The surface covered by this nanobody is a helix with exposed hydrophobic side chains, together with a neighbouring strand and the charged loops around them. It belongs to a Cyclic-phosphate processing Receiver domain-containing protein from Bacillales.

Target sequence: MIHLYLDDYRRCPKGFKLARNADECLMALQLEEVDILSLDYDLGPSGVTGRDVVTQMINQGLFPREVYLHTSSMCGKKEMYELLYQHKPEYMILHNGPMPAKVAERIAEEYEGV

Starting nanobody: QVQLVESGGALVQPGGSLRLSCAASGFTVSTYAMSWYRQAPGKEREWVAAIAARGDRTSYEDSVKGRFTISRDDARNTVYLQMNSLKPEDTAVYYCARYEWVGPNLVLYWGQGTQVTVSS

This is the structural model for those sequences.
């Protein structure tokens, strides 16, 4: 089981795997069991966004156990949240914002404990 | 040393079938996620199919679903791509890839590729 961080430029939090674009994120979701997924909306100049990733998650039935949204785009966050809320399985925990520092620190400590 | 050797590419007519092989050495194919990519002339390399490291979970690009099947033979340490109902749009060099997480980063290791040509 892995933790997955979708971002095209930010530093990946310790204990997370980095997906730098939509294709990498979807591939990881298809091939791995994902615990925490933290999504960004803006993924660079291609025009592909985190919303496109959410759409494919829904279409393919690819849901992690827990989702955070770490984007600074208020409109993008709203779009991703609403789509996920409407279509997510009962087991998936959905947050309308970024990981709290306490959660990130816990994951970093668990990773270092290896 | 890690090696991936693709084979089975050929010239076929539309509607035909091919099976591609990816023979691996230096690692056990069942311990890594494996995939097929393809690159048509003048285009970027694109993902086609993948098989998970453990179990038999597979995934496919939309245009090949129902026509292509990825599989693994652990005894032969080989990954296959069965391609049915081939179309001219499937013409490409097909590459086998091994996925590896290096720290946080996803790194792909490639074979040399095998040419598939679908033409009437």
């Amino acid at each position: 089981m892995i933790h997955l961080y979708l971002d095209d430029y930010r530093r990946c939090p310790k204990g997370f795997k980095l997906a730098r674009n939509a294709d990498e994120c979807l591939m990881a979701l298809q091939l791995e069991e994902v615990d925490i997924l933290s999504l960004d909306y803006d993924l660079g100049p291609s025009g592909v966004t985190g919303r496109d990733v959410v759409t494919q998650m829904i279409n393919q039935g690819l849901f992690p156990r827990e989702v955070y949204l770490h984007t600074s785009s208020m409109c993008g966050k709203k779009e991703m949240y609403e789509l996920l809320y409407q279509h997510k399985p009962e087991y998936m925990i959905l947050h309308n914002g970024p990981m709290p520092a306490k959660v990130a620190e816990r994951i970093a400590e668990e990773y270092e404990g290896v | 040393q890690v090696q991936l050797v693709e084979s089975g590419g050929a010239l076929v007519q539309p509607g035909g079938s091919l099976r591609l092989s990816c023979a691996a050495s230096g690692f056990t194919v069942s311990t890594y996620a494996m995939s097929w990519y393809r690159q048509a002339p003048g285009k970027e390399r694109e993902w086609v199919a993948a098989i998970a490291a453990r179990g038999d979970r597979t995934s496919y690009e939309d245009s090949v679903k129902g026509r292509f099947t990825i599989s693994r033979d652990d005894a032969r340490n080989t990954v296959y791509l069965q391609m049915n109902s081939l179309k001219p749009e499937d013409t490409a060099v097909y590459y086998c890839a091994r996925y590896e997480w290096v720290g946080p980063n996803l790194v792909l290791y490639w074979g040399q590729g095998t040419q598939v040509t679908v033409s009437s």

All structures and binding outcomes here were predicted computationally, not measured. Numbering is sequential along each chain and follows no antibody scheme. Each round edited the best design so far, called the parent.

At the start, the binder's CDR1, CDR2, framework W47 and CDR3 Y99 gathered around target helix residues M27, Q30 and L31. Further along CDR3, W101 lay against target I2, K17 and A28, while the backbones of G103 and P104 hydrogen-bonded to target K17 and L18.

Round 1 tried A52M/R57H/S59T in CDR2. A52 had rested on target L31, R57 had hydrogen-bonded to the backbone of target Q30, and S59 had leaned on that glutamine. By prediction, the variant should bind less tightly than the parent, and it was dropped. M52 still met L31, but H57 had no steady contact and T59 only grazed Q30. A looser hold on Q30 may have been responsible, though no single edit could be blamed.

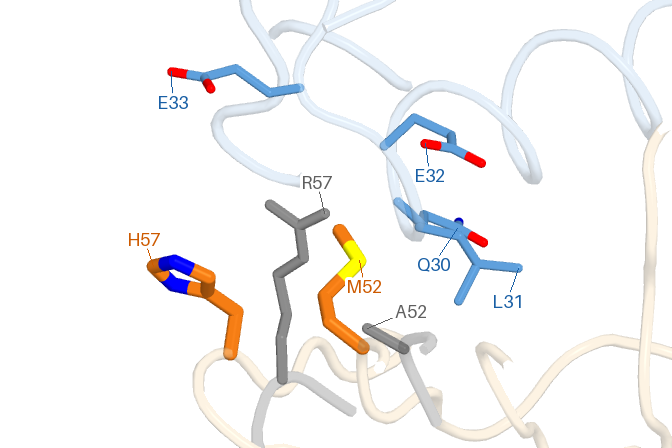
R57H and A52M near target Q30 to E33, with old side chains in gray, new ones in orange and target residues in blue. The close-ups each come from a single predicted structure, whose polar contacts are dashed; a bond that most other predictions lack is treated as absent in the text.

Round 2 tried R57K/Y99W/W101R. R57 had bonded to the target Q30 backbone, Y99 had covered target M27 and L31, and W101 had paired its packing with a hydrogen bond to target E32. Carrying these edits, the binder was predicted to be severely impaired in binding, so the parent stayed. The variant could not be placed reliably, leaving no contacts to interpret. Trading a broad indole for a flexible cation beside target K17 was one plausible cause.

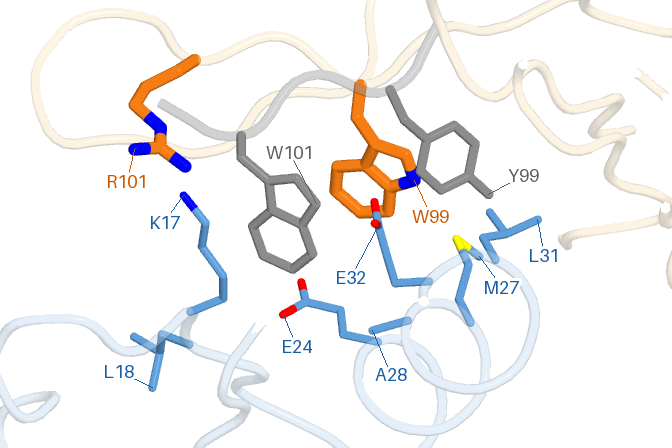
W101R and Y99W laid onto the parent's pose, near target K17, M27, A28, L31 and E32.

Round 3 tried A33G/P104V. In CDR1, A33 had sat against target L31, while P104 had touched target C12 and bonded backbone to backbone with target L18. In this binder, the pair boosted predicted binding, and both edits were carried forward. V104 kept proline's contacts and added packing on L18. G33 hardly reached L31, but binder A53 gained a backbone hydrogen bond to it, and binder Y99 and L106 picked up target E32 and M27, respectively. Removing a methyl may have let the helix settle closer.

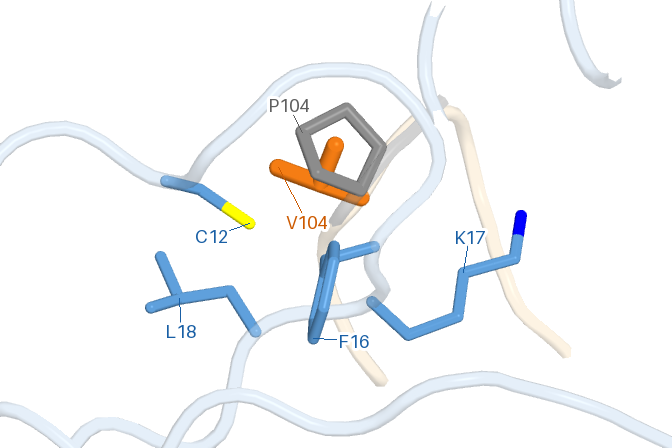
P104V beside target C12, F16, K17 and L18.

Round 4 tried G33Y/Y99V. G33 had only brushed target L31, whereas Y99 had lain across target L31 and E32. There was reason to expect weaker binding, and neither edit was kept. Y33 took over L31 and E32, even hydrogen-bonding to the glutamate, and V99 met target M27. However, binder A53 and R57 lost hydrogen bonds to the target backbone, suggesting that relocating the ring displaced CDR2.

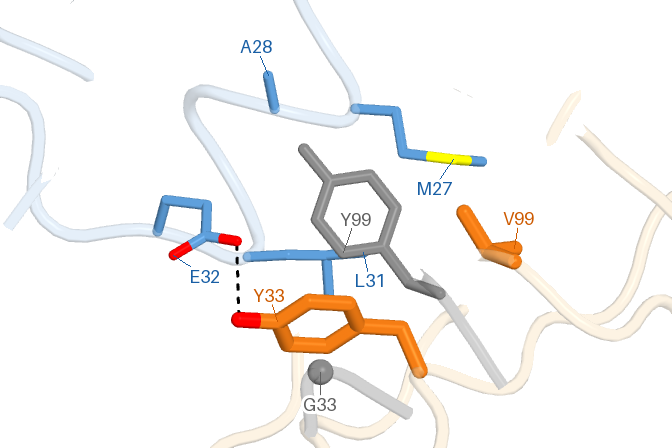
Y99V and G33Y facing target M27, A28, L31 and E32.

Round 5 tried M34W/W101Y/L106K. M34 in CDR1 had scarcely touched target L31, W101 had spanned target I2, K17, A28 and E32, and L106 had rested on target M27. For the modelled complex, this was a strongly affinity-reducing change, and it was discarded. No dependable binding arrangement emerged. Shrinking the tryptophan, putting a charge against methionine or crowding the usually inward-facing position 34 could each have contributed.

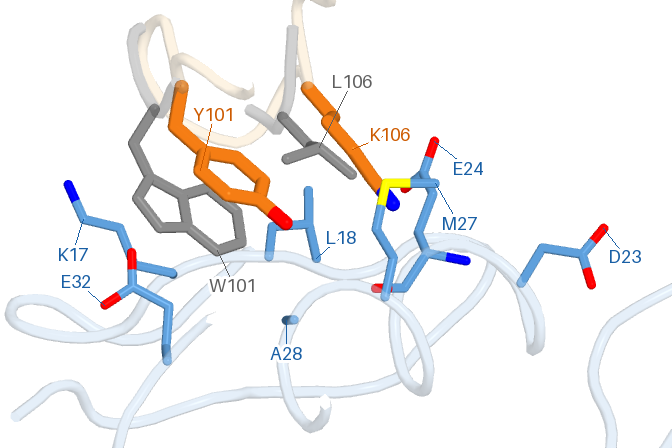
W101Y and L106K laid onto the parent's pose, near target K17, E24, M27, A28 and E32.

Round 6 tried N105R in CDR3, where the asparagine had made only glancing contact with target L18. The prediction was that this edit may render the binder far more potent at binding, and it joined the parent. R105 lay along target L18 and R20 and formed a salt bridge with target E24. Arginine's long chain offers both packing surface and reach, which apparently outweighed the like charge of nearby R20.

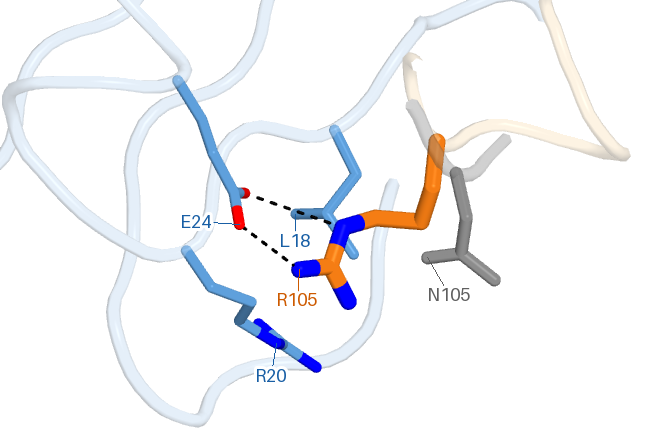
N105R among target L18, R20 and E24.

Round 7 tried S59N/Y99W/R105D. S59 had skimmed target Q30, Q60 and L62, Y99 had contacted target L31 and hydrogen-bonded to E32, and R105 had engaged target L18, R20 and E24. As modelled, the variant should bind much less tightly than the parent, and it was set aside. Binder N59 bonded to the Q30 backbone, W99 covered target M27, A28 and L31, and D105 formed a salt bridge with R20. These gains probably could not replace arginine's packing and E24 pairing, although that edit was not isolated.

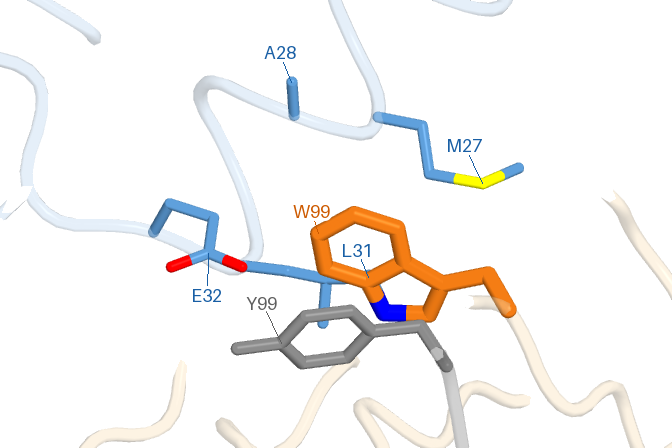
Y99W against target M27, A28, L31 and E32.

Round 8 tried Y99H alone, replacing the tyrosine that had engaged target L31 and E32. Carrying it, the binder was expected to be impaired relative to the parent, which was retained. H99 met target M27 and L31 but made no hydrogen bond to E32. Binder W47 and A53 also lost hydrogen bonds to the helix, and added packing nearby seemingly did not compensate in this background.

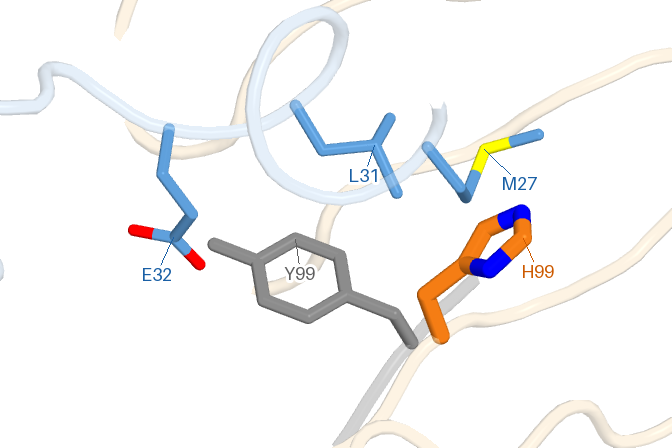
Y99H near target M27, L31 and E32.

Round 9 tried A52N/Y99H/L108A. A52 had grazed target Q30 and L31, Y99 had held target L31 and E32, and L108 in CDR3 had leaned on target M27. In this binder, the combination boosted computed binding, and all three edits were carried forward. N52 contacted L31, H99 covered M27 and L31, and A108 had no steady contact, while framework Y37 and W47 closed onto M27. Since Y99H alone had scored as a loss, A52N, L108A or both evidently changed its context, perhaps by letting the helix sit differently against the framework.

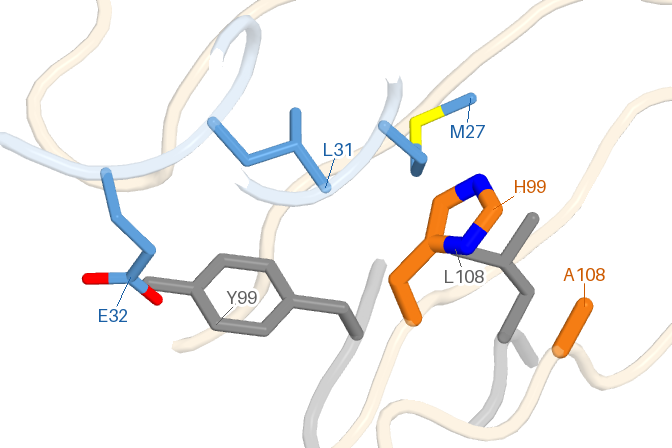
Y99H and L108A around target M27, L31 and E32.

Round 10 tried R57I. In this parent, R57 had hydrogen-bonded to the backbone of target E32. There was reason to expect that the edit made binding weaker, so arginine stayed. I57 only brushed target Q30 and E33. A branched hydrocarbon may have been a poor match for this polar edge.

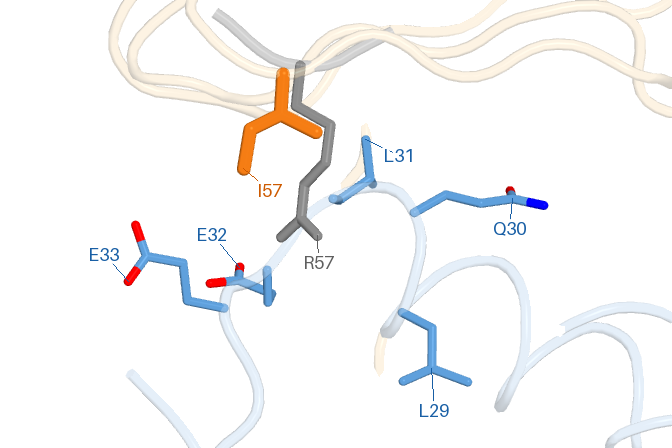
R57I alongside target L29 to E33.

Round 11 tried R57H, replacing the same partner of the target E32 backbone. For the modelled complex, the change was roughly affinity-neutral and was not adopted. H57 barely reached target Q30 and L62, and binder S59 slipped off Q30. The arginine's hydrogen bond thus looked dispensable, so its loss alone could not explain the isoleucine result.

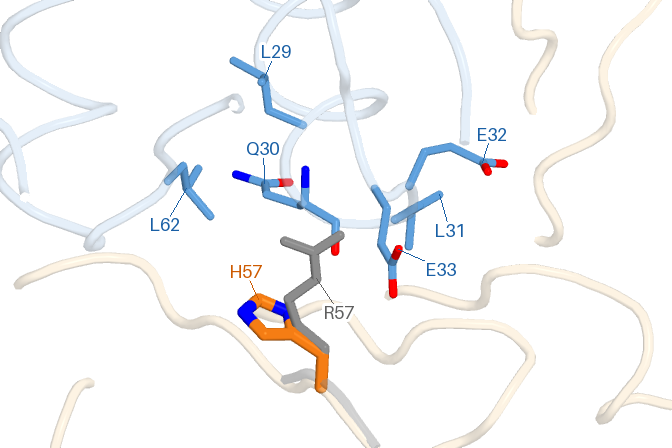
R57H near target Q30, E32 and L62.

Round 12 tried R57K/H99W. R57 had bonded to the target E32 backbone, and H99 had covered target M27 and L31. The pair may leave the binder about equally potent, according to the prediction, and the parent stood. K57 bonded to the backbones of target L29 and E32 and touched Q30, while W99 kept histidine's partners. Each replacement appeared to do much the same job as its predecessor. Both had been present in round 2, which cast further suspicion on W101R, albeit in a different parent.

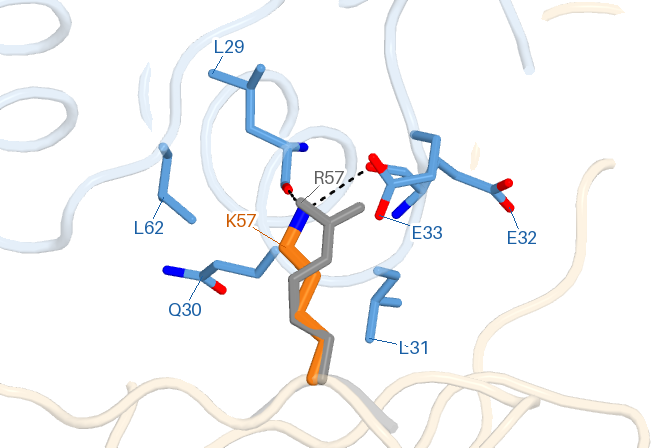
R57K near target L29, Q30 and E32.

Round 13 tried A50V in CDR2, where alanine had been barely within reach of target M27, Q30 and L31. The variant should, by computation, bind about as well as the parent, and it was not kept. V50 pressed against all three residues. The contacts did not explain why this extra packing brought no gain.

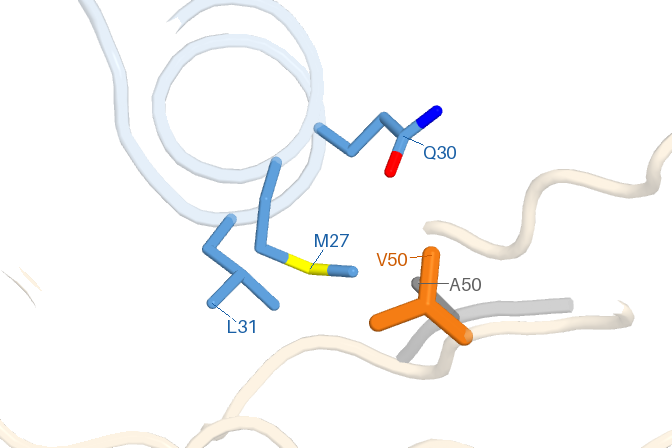
A50V facing target M27, Q30 and L31.

Round 14 tried A50L/R57S. A50 had skimmed the same helix patch, and R57 had bonded to the target E32 backbone. Carrying both edits, the binder was predicted to be impaired, and they were dropped. L50 contacted target M27, Q30 and L31, but S57 found no steady partner, and binder Y37, W47 and N52 lost target M27, Q60 and L31, respectively. Leucine may have propped the helix away from its other partners.

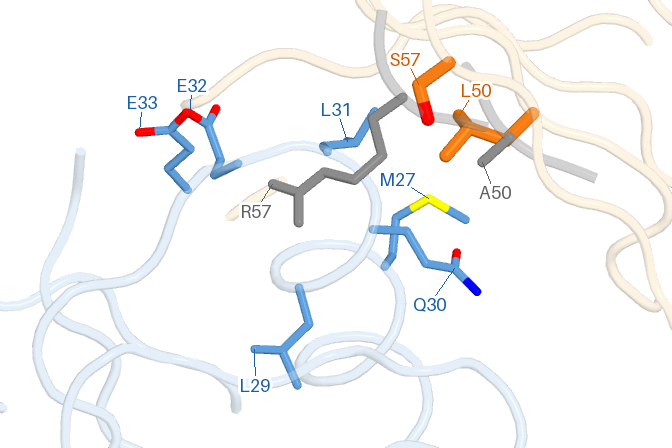
A50L and R57S near target M27, Q30, L31 and E32.

Round 15 tried R57Y/V104M/R105F. R57 had bonded to target E32, V104 had held target L18, and R105 had engaged target L18, R20 and E24. In this binder, the trio sharply reduced predicted binding, leaving the parent in place. Y57 lay across target L31, E32 and E33, and M104 added target C12 and K17. F105 kept the packing but could not form the E24 salt bridge. That loss was a likely contributor, as was the separation of binder Y37 and W47 from target M27.

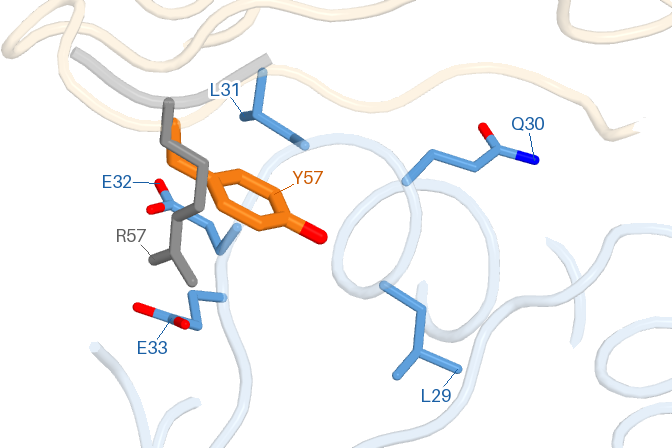
R57Y beside target L29 to E33, with the parent laid onto the new pose.

Round 16 tried G33A, restoring the starting residue where glycine had lightly touched target L31. There was reason to expect far weaker binding, and glycine stayed. A33 itself still only grazed L31, yet binder Y37 and W47 lost target M27, and binder N52 lost L31. Although a few contacts formed elsewhere, one methyl seemed enough to disturb the seating of the helix.

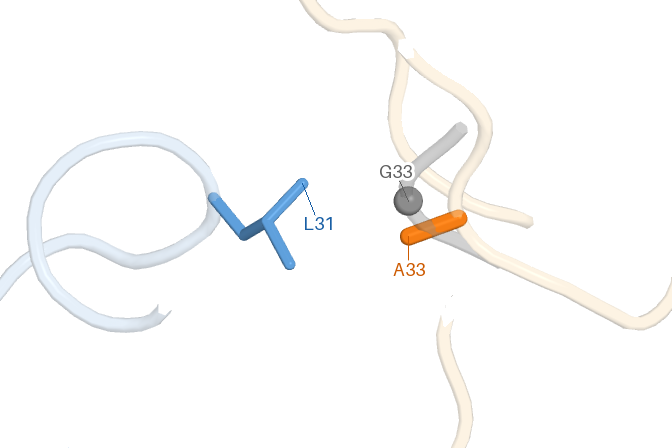
G33A next to target L31.

Round 17 tried G33A/V102I/V104P. G33 had brushed target L31, V102 in CDR3 had lacked a steady partner, and V104 had packed and backbone-bonded with target L18. For the modelled complex, this was a strongly affinity-reducing change and was not adopted. I102 stayed out of contact, P104 kept both L18 interactions, and A33 again grazed L31. The same helix contacts vanished as in round 16, so G33A was probably sufficient to explain the drop.

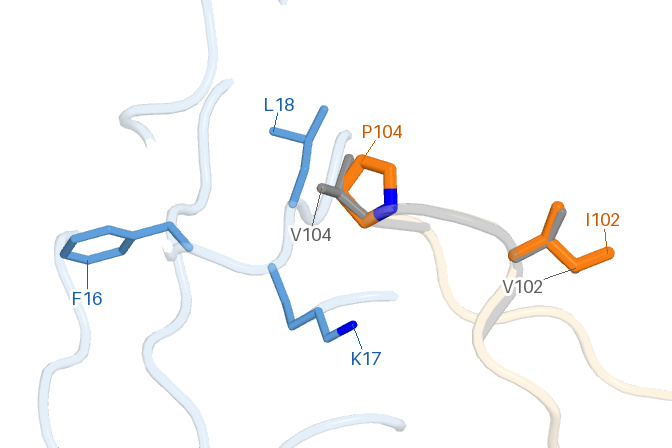
V104P and V102I with target F16, K17 and L18.

The best design overall came from round 9. It carried A33G/A52N/Y99H/P104V/N105R/L108A and was predicted to bind far better than the start, with a confidently modelled interface.

Final nanobody: QVQLVESGGALVQPGGSLRLSCAASGFTVSTYGMSWYRQAPGKEREWVAAINARGDRTSYEDSVKGRFTISRDDARNTVYLQMNSLKPEDTAVYYCARHEWVGVRLVAYWGQGTQVTVSS

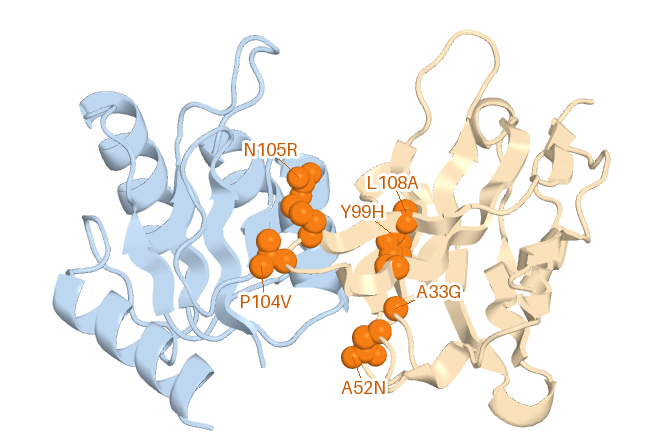
The whole final complex, with the target in pale blue, the binder in pale orange and side chains that differ from the start as orange spheres.

Against this target, the predictions favored a CDR3 with arginine at 105, lying along target L18 and reaching E24, and tryptophan at 101, spanning target I2, K17, A28 and E32. Every variant that replaced either fared far worse, though always alongside other edits. Binder positions 103 and 104 supplied backbone hydrogen bonds to the target strand, and L106 added hydrophobic contact with the helix.

Around target M27 and L31, the predictions favored a close fit: glycine at binder position 33, aromatic Y37 and W47 in the framework, and a ring at 99, with histidine favored only in the company of A52N/L108A. Position 50 accepted alanine or valine, and 57 accepted polar arginine or histidine, or lysine alongside H99W. The choices to avoid were a side chain at 33, isoleucine at 57, probably leucine at 50, and giving up W101 or R105.